The starting design is a nanobody directed at a SnoaL-like domain-containing protein from Pseudomonadota. It sits against the target's N-terminal tail, the helix that follows it and a loop near the C-terminus.

Target sequence: MLSRAFAEEFANDWLSAWNDRDIDRILSHYADDVVFHSPRIALVMENDATTVRGKKALQAYWTEALSRARSLFFAIDNVLVGSDAVTILYTNHREEKVAETFIFNEDGEVSLSIAAYGPA

Starting nanobody: EVQLLESGGGEVQPGGSLRLSCAASGFAIRFFAMSWYRQAPGKQREWVSHIYPFGSTEYAESVKGRFTISRDNAKNTLYLQMSSLRAEDTAVYYCARHDEEDPNDADVWGQGTLVTVKP

Modelled complex:
């Protein structure tokens, strides 16, 4: 069980890290064995993958994604709190609504994350 | 069952030091704002210090520079290091887990531990 105070501090640091393009700070939130799901993985990696497994692979994926998104900016819309989860609702630089859900392990690190996109 | 259990209170001379501990069970303190309060005889309970999940801290003006709140997430324990103690610090000290919406609204309290600073 986690609190709104935790969820809001996480969301603020996570979005700040993305807006600063600070990949090490982004990754500092994640467990070594994290699993990340997104429909955009296939586009960025030019393959048919929908999942990235492990922190090292996630670093490679996000390095490539950042190189392609030179005007990246995330604006927070809301923070939703689950029992062991946080969902960040944000708008990206393409004006797409994104719901990104993070599941935290007992050490307070993200072990599972899922990004879902609305229409532009 | 969610519980908080304070220890470390006792008698101390003016200028002395004590460290209070608050052992938490039934939840992980890393995910919550945690605080210390105190209540002197005949007075209302007053806020002493607060620690946020990512480690930032706040203190009541009356204790700034003398008290330090900290935690050990692995031991699931909150601490209050008290130094330069004065007679007016005599109180029952309470550990609290805060309702995440309002840092002044605690939803879990310990039983308290008595600190007595001799006159």
């Amino acid at each position: 069980m986690l609190s709104r105070a935790f969820a809001e501090e996480f969301a603020n640091d996570w979005l700040s890290a993305w807006n600063d393009r600070d990949i090490d700070r982004i990754l500092s939130h994640y467990a070594d064995d994290v699993v990340f799901h997104s429909p955009r993985i296939a586009l960025v990696m030019e393959n048919d993958a929908t999942t990235v497994r492990g922190k090292k692979a996630l670093q490679a994926y996000w390095t490539e994604a950042l190189s392609r998104a030179r005007s990246l900016f995330f604006a927070i819309d809301n923070v939703l709190v689950g029992s062991d989860a946080v969902t960040i609702l944000y708008t990206n630089h393409r004006e797409e609504k994104v719901a990104e859900t993070f599941i935290f392990n007992e050490d307070g690190e993200v072990s599972l994350s899922i990004a879902a996109y609305g229409p532009a | 069952e969610v519980q908080l259990l304070e220890s470390g209170g006792g008698e101390v001379q003016p200028g002395g030091s004590l460290r209070l501990s608050c052992a938490a069970s039934g939840f992980a303190i890393r995910f919550f704002a945690m605080s210390w309060y105190r209540q002197a005889p005949g007075k209302q309970r007053e806020w002493v210090s607060h620690i946020y999940p990512f480690g930032s801290t706040e203190y009541a003006e009356s204790v700034k520079g003398r008290f330090t709140i900290s935690r050990d997430n692995a031991k699931n324990t909150l601490y209050l290091q008290m130094s330069s103690l004065r007679a007016e610090d005599t109180a029952v000290y309470y550990c609290a887990r805060h309702d995440e919406e309002d840092p002044n609204d605690a939803d879990v309290w310990g039983q308290g531990t008595l600190v007595t600073v001799k006159p």

Residues are numbered sequentially along each chain, without an antibody scheme. In the binder, CDR1 covers the tail and the loop, CDR2 lies against the helix, and CDR3 reaches target R4 at the helix's start. Every verdict on binding comes from a predicted score for the interface, and the structures too are computed rather than measured.

## Mutant 1: F31V/E100K

Binder F31, in CDR1, rests against target L2, F6 and G108 and hydrogen-bonds through its backbone to S3, while E100, in CDR3, grazes target S3 and R4. With F31V/E100K, computed binding goes down sharply. No reliable pose emerges, so the lost ring, the reversed charge or both could be responsible.

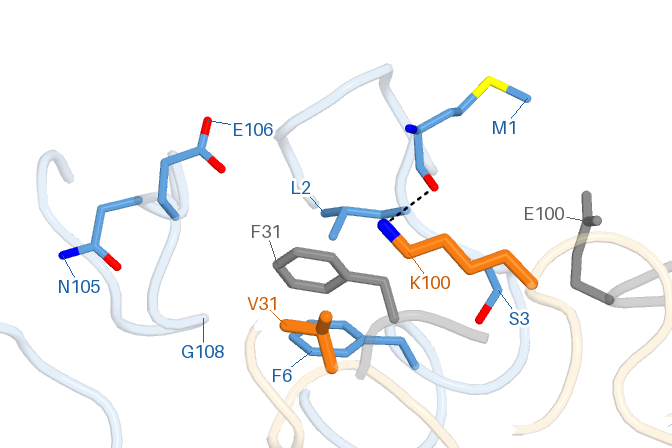
The F31V/E100K mutant near target L2, S3, F6 and G108, with old side chains gray, new ones orange and target residues blue. Each close-up shows one of several predicted models, with close polar atoms joined by dashes; the text goes by what most predictions agree on, which may be fewer bonds.

## Mutant 2: F54W

F54W enlarges a CDR2 ring that nestles among target F6, E9, F10 and H29. The mutant is far inferior by the score and cannot be placed with confidence. The indole may be too bulky for this site.

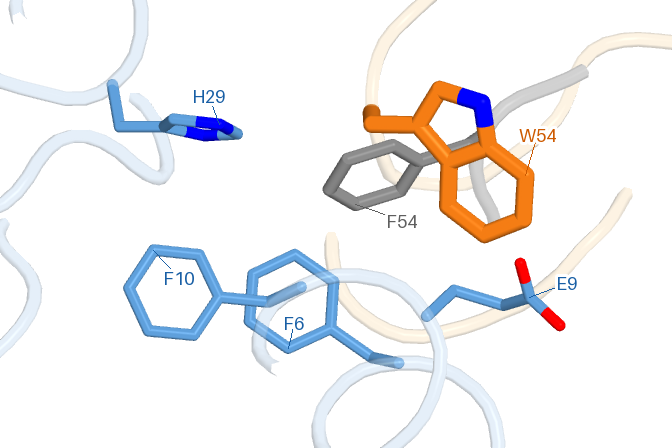
F54W beside target F6, E9, F10 and H29.

## Mutant 3: R30N

In CDR1, R30 lies against target D107 and hydrogen-bonds to the backbone of E106 and D107. R30N is predicted to impair binding. Its pose is uncertain, but a short, polar amide plausibly covers the loop less well than arginine's long chain.

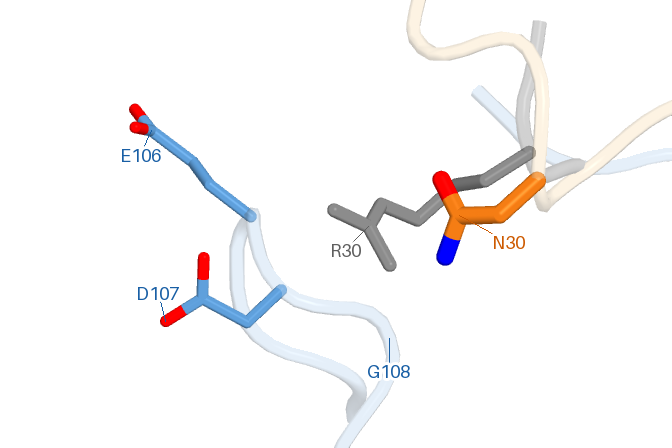
R30N beside target E106, D107 and G108.

## Mutant 4: A33L

A33L extends a CDR1 residue that has no lasting contact with the target. Computed binding goes up, making this the best design so far. L33 only brushes target A5, but CDR3 changes its hold: D99 now meets target S3 and hydrogen-bonds to the R4 backbone, while binder E101 loses its salt bridge to R4. Leucine may act indirectly, by repositioning the neighboring loop.

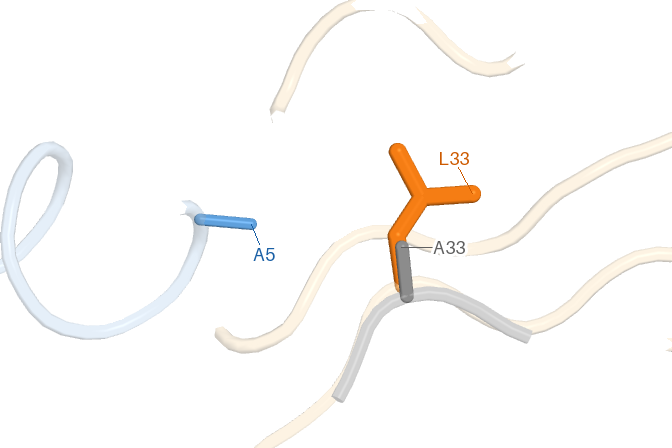
A33L beside target A5.

## Mutant 5: F54Y/E101K

With L33 carried forward, F54Y/E101K adds a hydroxyl to the ring beside target F10 and H29 and reverses a charge that lies against target A5 and E8. The pair is predicted to impair binding severely. Lysine might be expected to suit the acidic E8, but without a dependable pose the contacts offer no explanation, and the swaps cannot be judged separately.

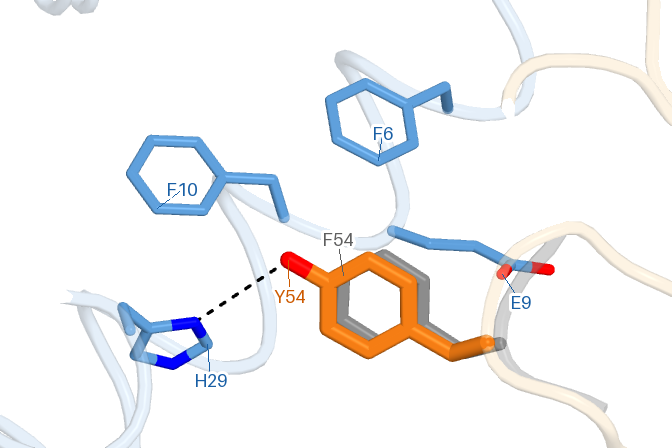
F54Y with target F6, E9, F10 and H29.

## Mutant 6: F54H

F54H puts an imidazole where the binder's phenyl ring meets target F6, E9, F10 and H29. Computed binding drops steeply, and no convincing pose is found. A smaller, more polar ring is probably a poor partner for the target's phenylalanines.

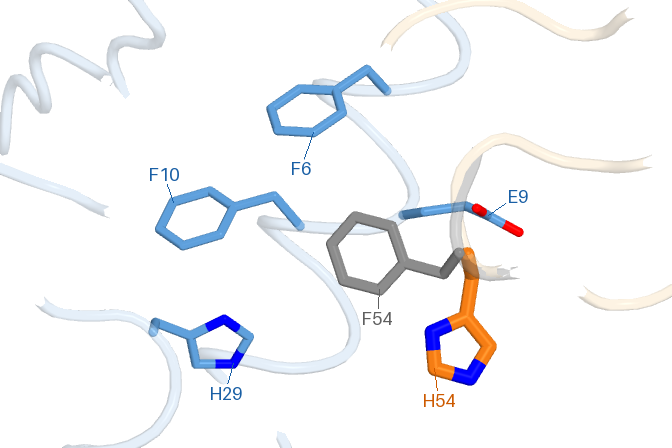
F54H laid onto the earlier design's pose, with target F6, E9, F10 and H29.

## Mutant 7: R30L/E101D

R30L/E101D replaces the arginine bonded to the target's E106–D107 backbone and shortens the glutamate beside target A5 and E8. The score is essentially unchanged, and neither swap is kept. L30 still leans on D107 without the hydrogen bonds, and D101 just skims A5. Nonpolar contact may suffice at binder position 30, although the swaps could offset each other.

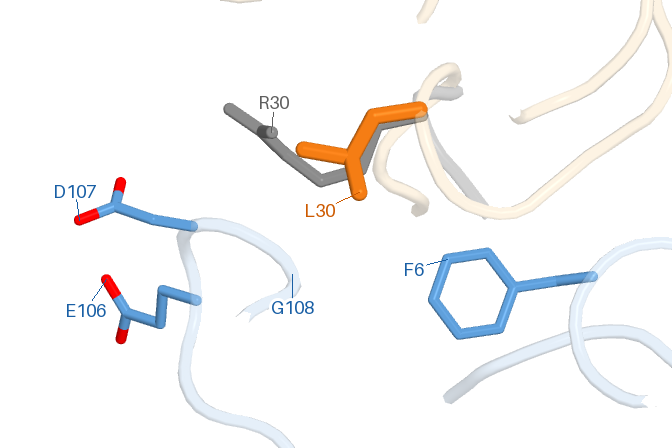
R30L with target F6, E106, D107 and G108.

## Mutant 8: P53H/E101D

In CDR2, P53 sits against target A5 and F6, while binder E101 meets A5 and E8. P53H/E101D is greatly inferior by the score and has no trustworthy pose. Since D101 is tolerated in the preceding mutant, suspicion falls on histidine, which may not fit where compact proline meets the helix.

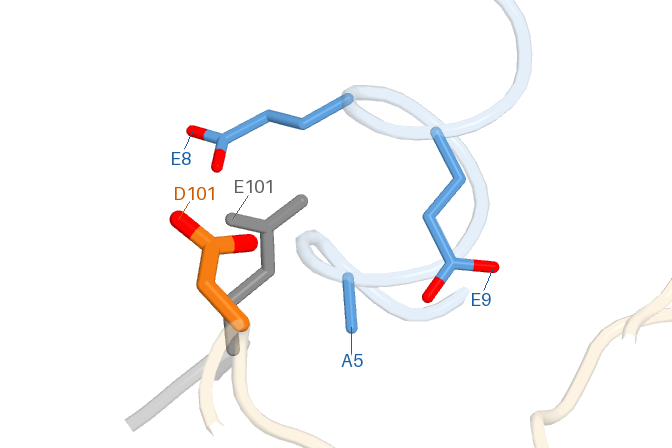
E101D with target A5, E8 and E9.

## Mutant 9: A28R/E100T

In CDR1, A28 makes no steady contact, and in CDR3, E100 only grazes target R4 and A5. A28R/E100T is predicted to improve binding, and both swaps join the best design so far. T100 settles against R4, and R28 lightly touches target E106. Binder F31 adds contacts with target F104 and E106, while R30 loses its bond to the E106 backbone. Both swaps make the binder less negative, which may suit this largely acidic site, but this mutant does not separate their contributions.

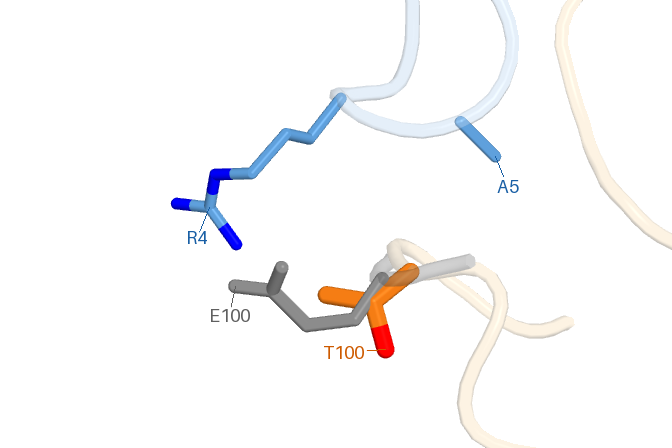
E100T beside target R4 and A5.

## Mutant 10: R28N

R28N removes the charge from the binder residue that brushes target E106. Computed binding holds level, and R28 stays. Asparagine makes a similarly faint contact, while binder R30 regains its bond to E106 and F31 loses touch with that residue. A positive charge at position 28 appears dispensable.

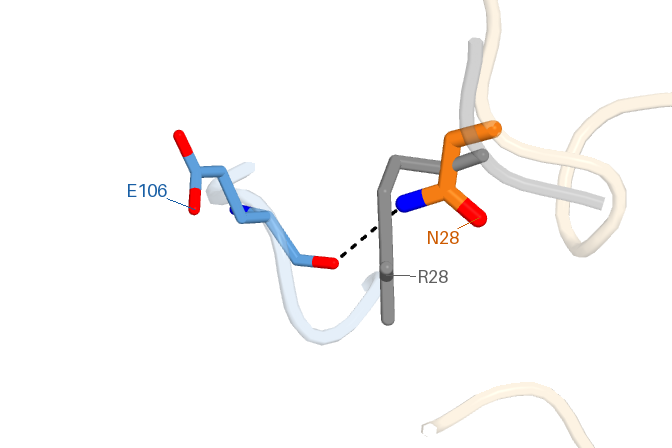
R28N beside target E106.

## Mutant 11: E101D

Binder E101 now lies close to the like charge of target E8. Tested alone, E101D is neither superior nor inferior by the score and is not retained. Aspartate avoids that close approach and barely reaches target A5, suggesting that little depends on which acid sits here.

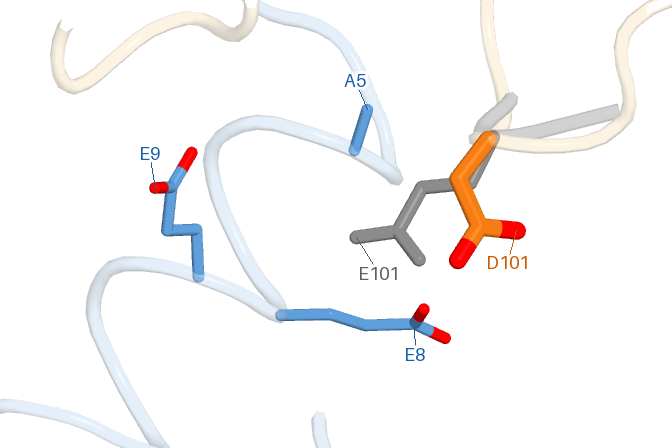
E101D near target A5, E8 and E9.

## Mutant 12: T100E/E101D

T100E/E101D restores glutamate where threonine rests on target R4 and again shortens the acid near target E8. Computed binding falls a long way. Neither new residue keeps a steady contact, and binder D99 loses its hold on target S3, R4 and A5. Because E101D alone is neutral, T100E is the likely cause, at least in this pairing. A run of acids may unsettle CDR3 despite the target's nearby arginine.

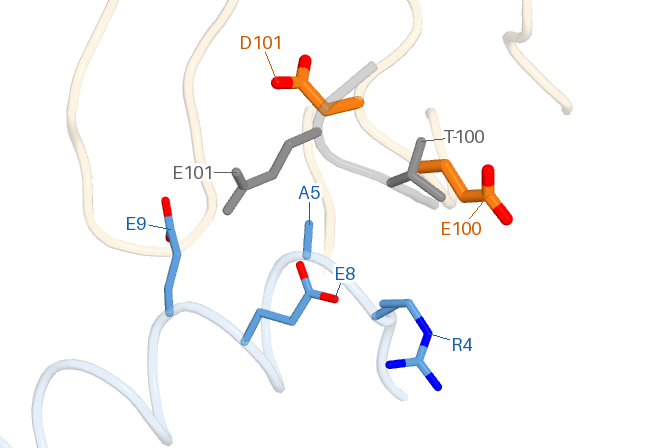
T100E/E101D with target R4, A5, E8 and E9.

## Mutant 13: R30M

In the best design so far, R30 rests on target G108 without hydrogen-bonding to the loop. R30M is superior by the score and is carried forward. Methionine lies across both D107 and G108. Binder F32 gains target L2, although F31 loses E106 and D99 loses S3. A flexible, unbranched, nonpolar chain seems well suited to the surface of this loop.

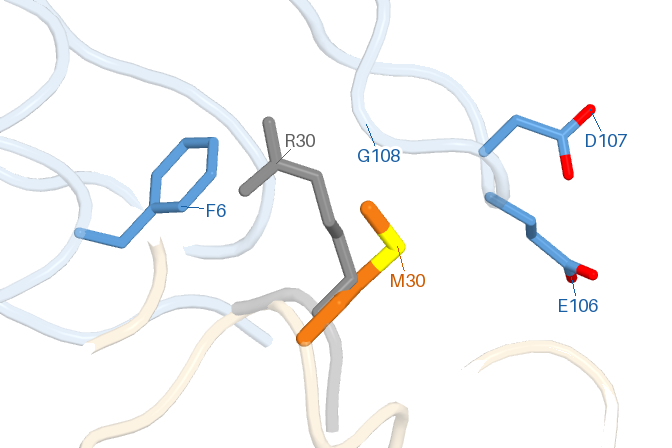
R30M with target F6, E106, D107 and G108.

## Mutant 14: F32L/D99S

Binder F32 covers target M1, L2 and S3, and binder D99 hydrogen-bonds to the backbone of R4 and A5. F32L/D99S is predicted to impair binding greatly. L32 retains only S3, S99 has no persistent contact, and binder T100 shifts to S3 and the R4 backbone. Reduced cover of the tail and loss of a carboxylate at the helix's start could both contribute.

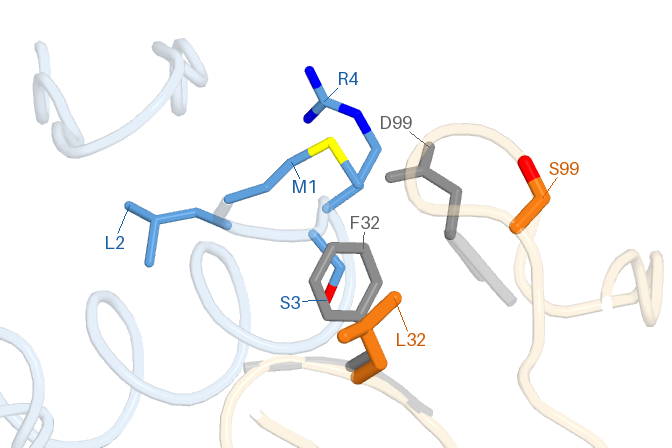
F32L/D99S with target M1, L2, S3 and R4.

## Mutant 15: F32D/L33F

F32D/L33F exchanges the ring over the target's tail for an acid and enlarges the leucine that skims target S3 and A5. By the score, the result is far inferior. No pose is reliable enough to interpret, though a charge beside the target's nonpolar M1 and L2, or crowding by binder F33, would be plausible causes.

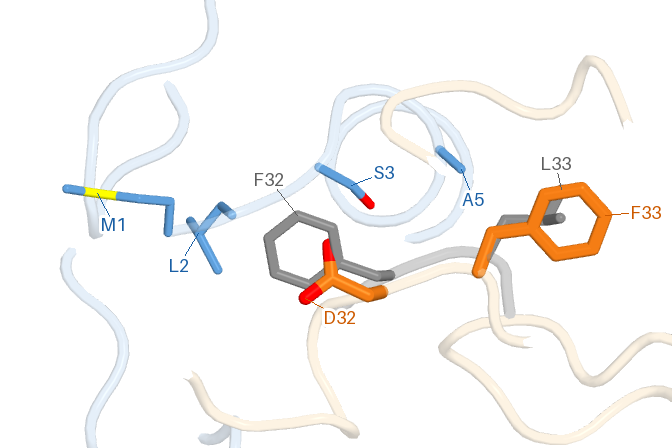
F32D/L33F with target M1, L2, S3 and A5.

## Mutant 16: M30V

M30V puts a short, branched side chain where methionine spans target D107 and G108. Computed binding goes down. Valine makes only glancing contact with the loop and target F6, probably for lack of reach, and binder E101 nears the like charge of target E9. New contacts from binder R28 to the E106 backbone and from D99 to S3 do not compensate.

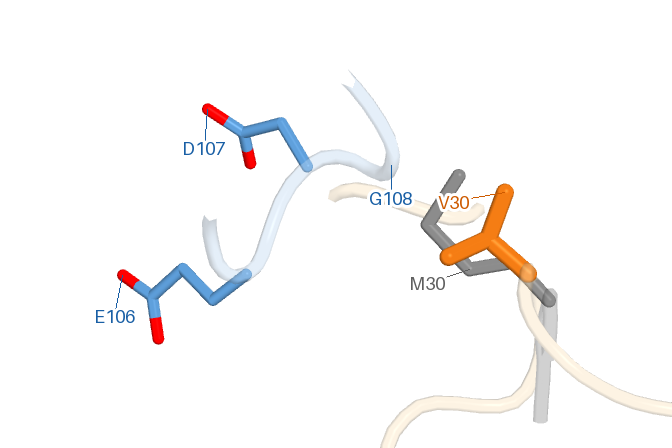
M30V beside target E106, D107 and G108.

## Mutant 17: Y52G

Y52G removes a CDR2 side chain that leans on target E9. The mutant is inferior by the score. Glycine scarcely reaches E9, and binder F54 loses both its backbone bond to E9 and its contact with target H29. The tyrosine may brace CDR2, whereas glycine would loosen it.

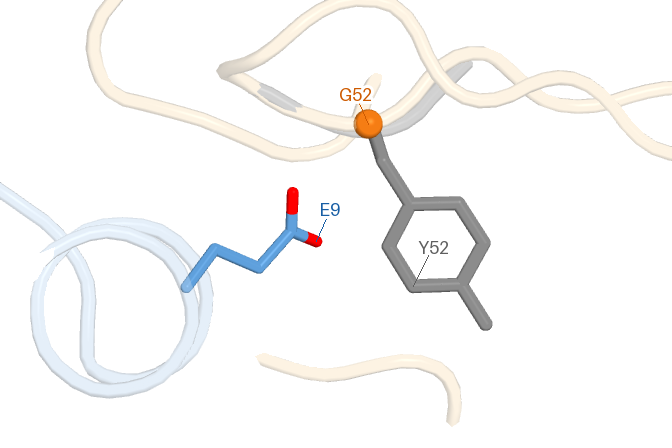
Y52G beside target E9.

## Mutant 18: F54Y

F54Y, now on its own, alters the binder ring lodged among target F6, E9, F10 and H29. The swap is predicted to impair binding. Yet tyrosine keeps the old contacts, reaches target D13 and hydrogen-bonds to H29, so the contacts do not explain the result. The cost of removing water from the hydroxyl is one possibility.

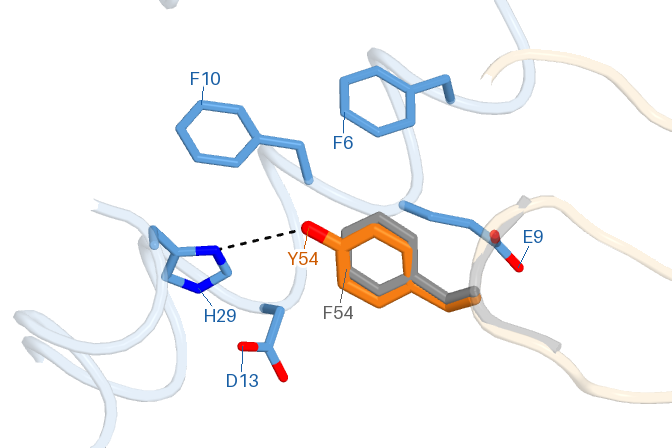
F54Y with target F6, E9, F10, D13 and H29.

## Mutant 19: T100Y

T100Y places a large ring where the CDR3 threonine meets target R4. Computed binding declines. Tyrosine still rests on R4 but gains no new partner, and binder F32 loses target L2, perhaps because the added bulk shifts the fit at the tail.

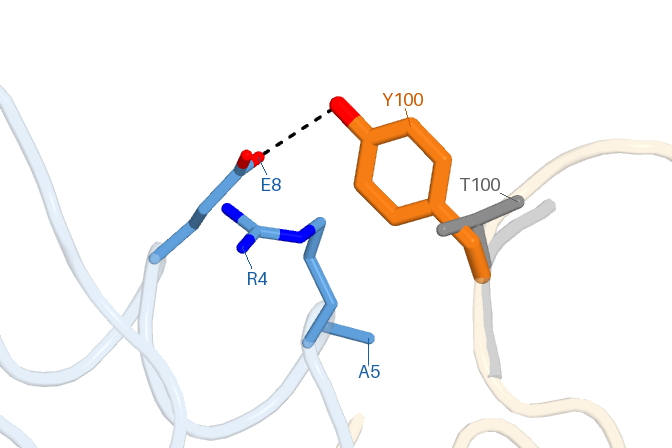
T100Y with target R4, A5 and E8.

## The final design

The best design overall is mutant 13, which carries A28R/R30M/A33L/E100T. It is far superior to the start by the score, and its interface is predicted with confidence.

Final nanobody: EVQLLESGGGEVQPGGSLRLSCAASGFRIMFFLMSWYRQAPGKQREWVSHIYPFGSTEYAESVKGRFTISRDNAKNTLYLQMSSLRAEDTAVYYCARHDTEDPNDADVWGQGTLVTVKP

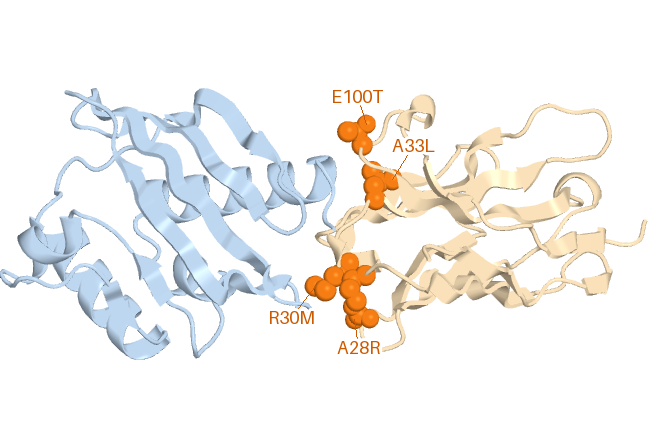
The final complex, with the target pale blue, the binder pale orange and the side chains that differ from the start as orange spheres.

Against this target, the predictions favor a largely aromatic surface, supported by hydrogen bonds to the backbone at the helix's start. In CDR2, the clearest preference is for phenylalanine at 54, beside target F6 and F10, with Y52 in support and probably a compact proline at 53. In CDR1, they favor a long nonpolar methionine at 30 and leucine over alanine at 33. Binder F31 and F32 cover the tail and D99 holds the target backbone, though these three are changed only in paired swaps. A small, neutral threonine suits binder position 100, while 28 tolerates asparagine and 101 aspartate.

The predictions argue against larger or more polar rings at binder position 54, short side chains at 30, glycine at 52, and glutamate or tyrosine at 100.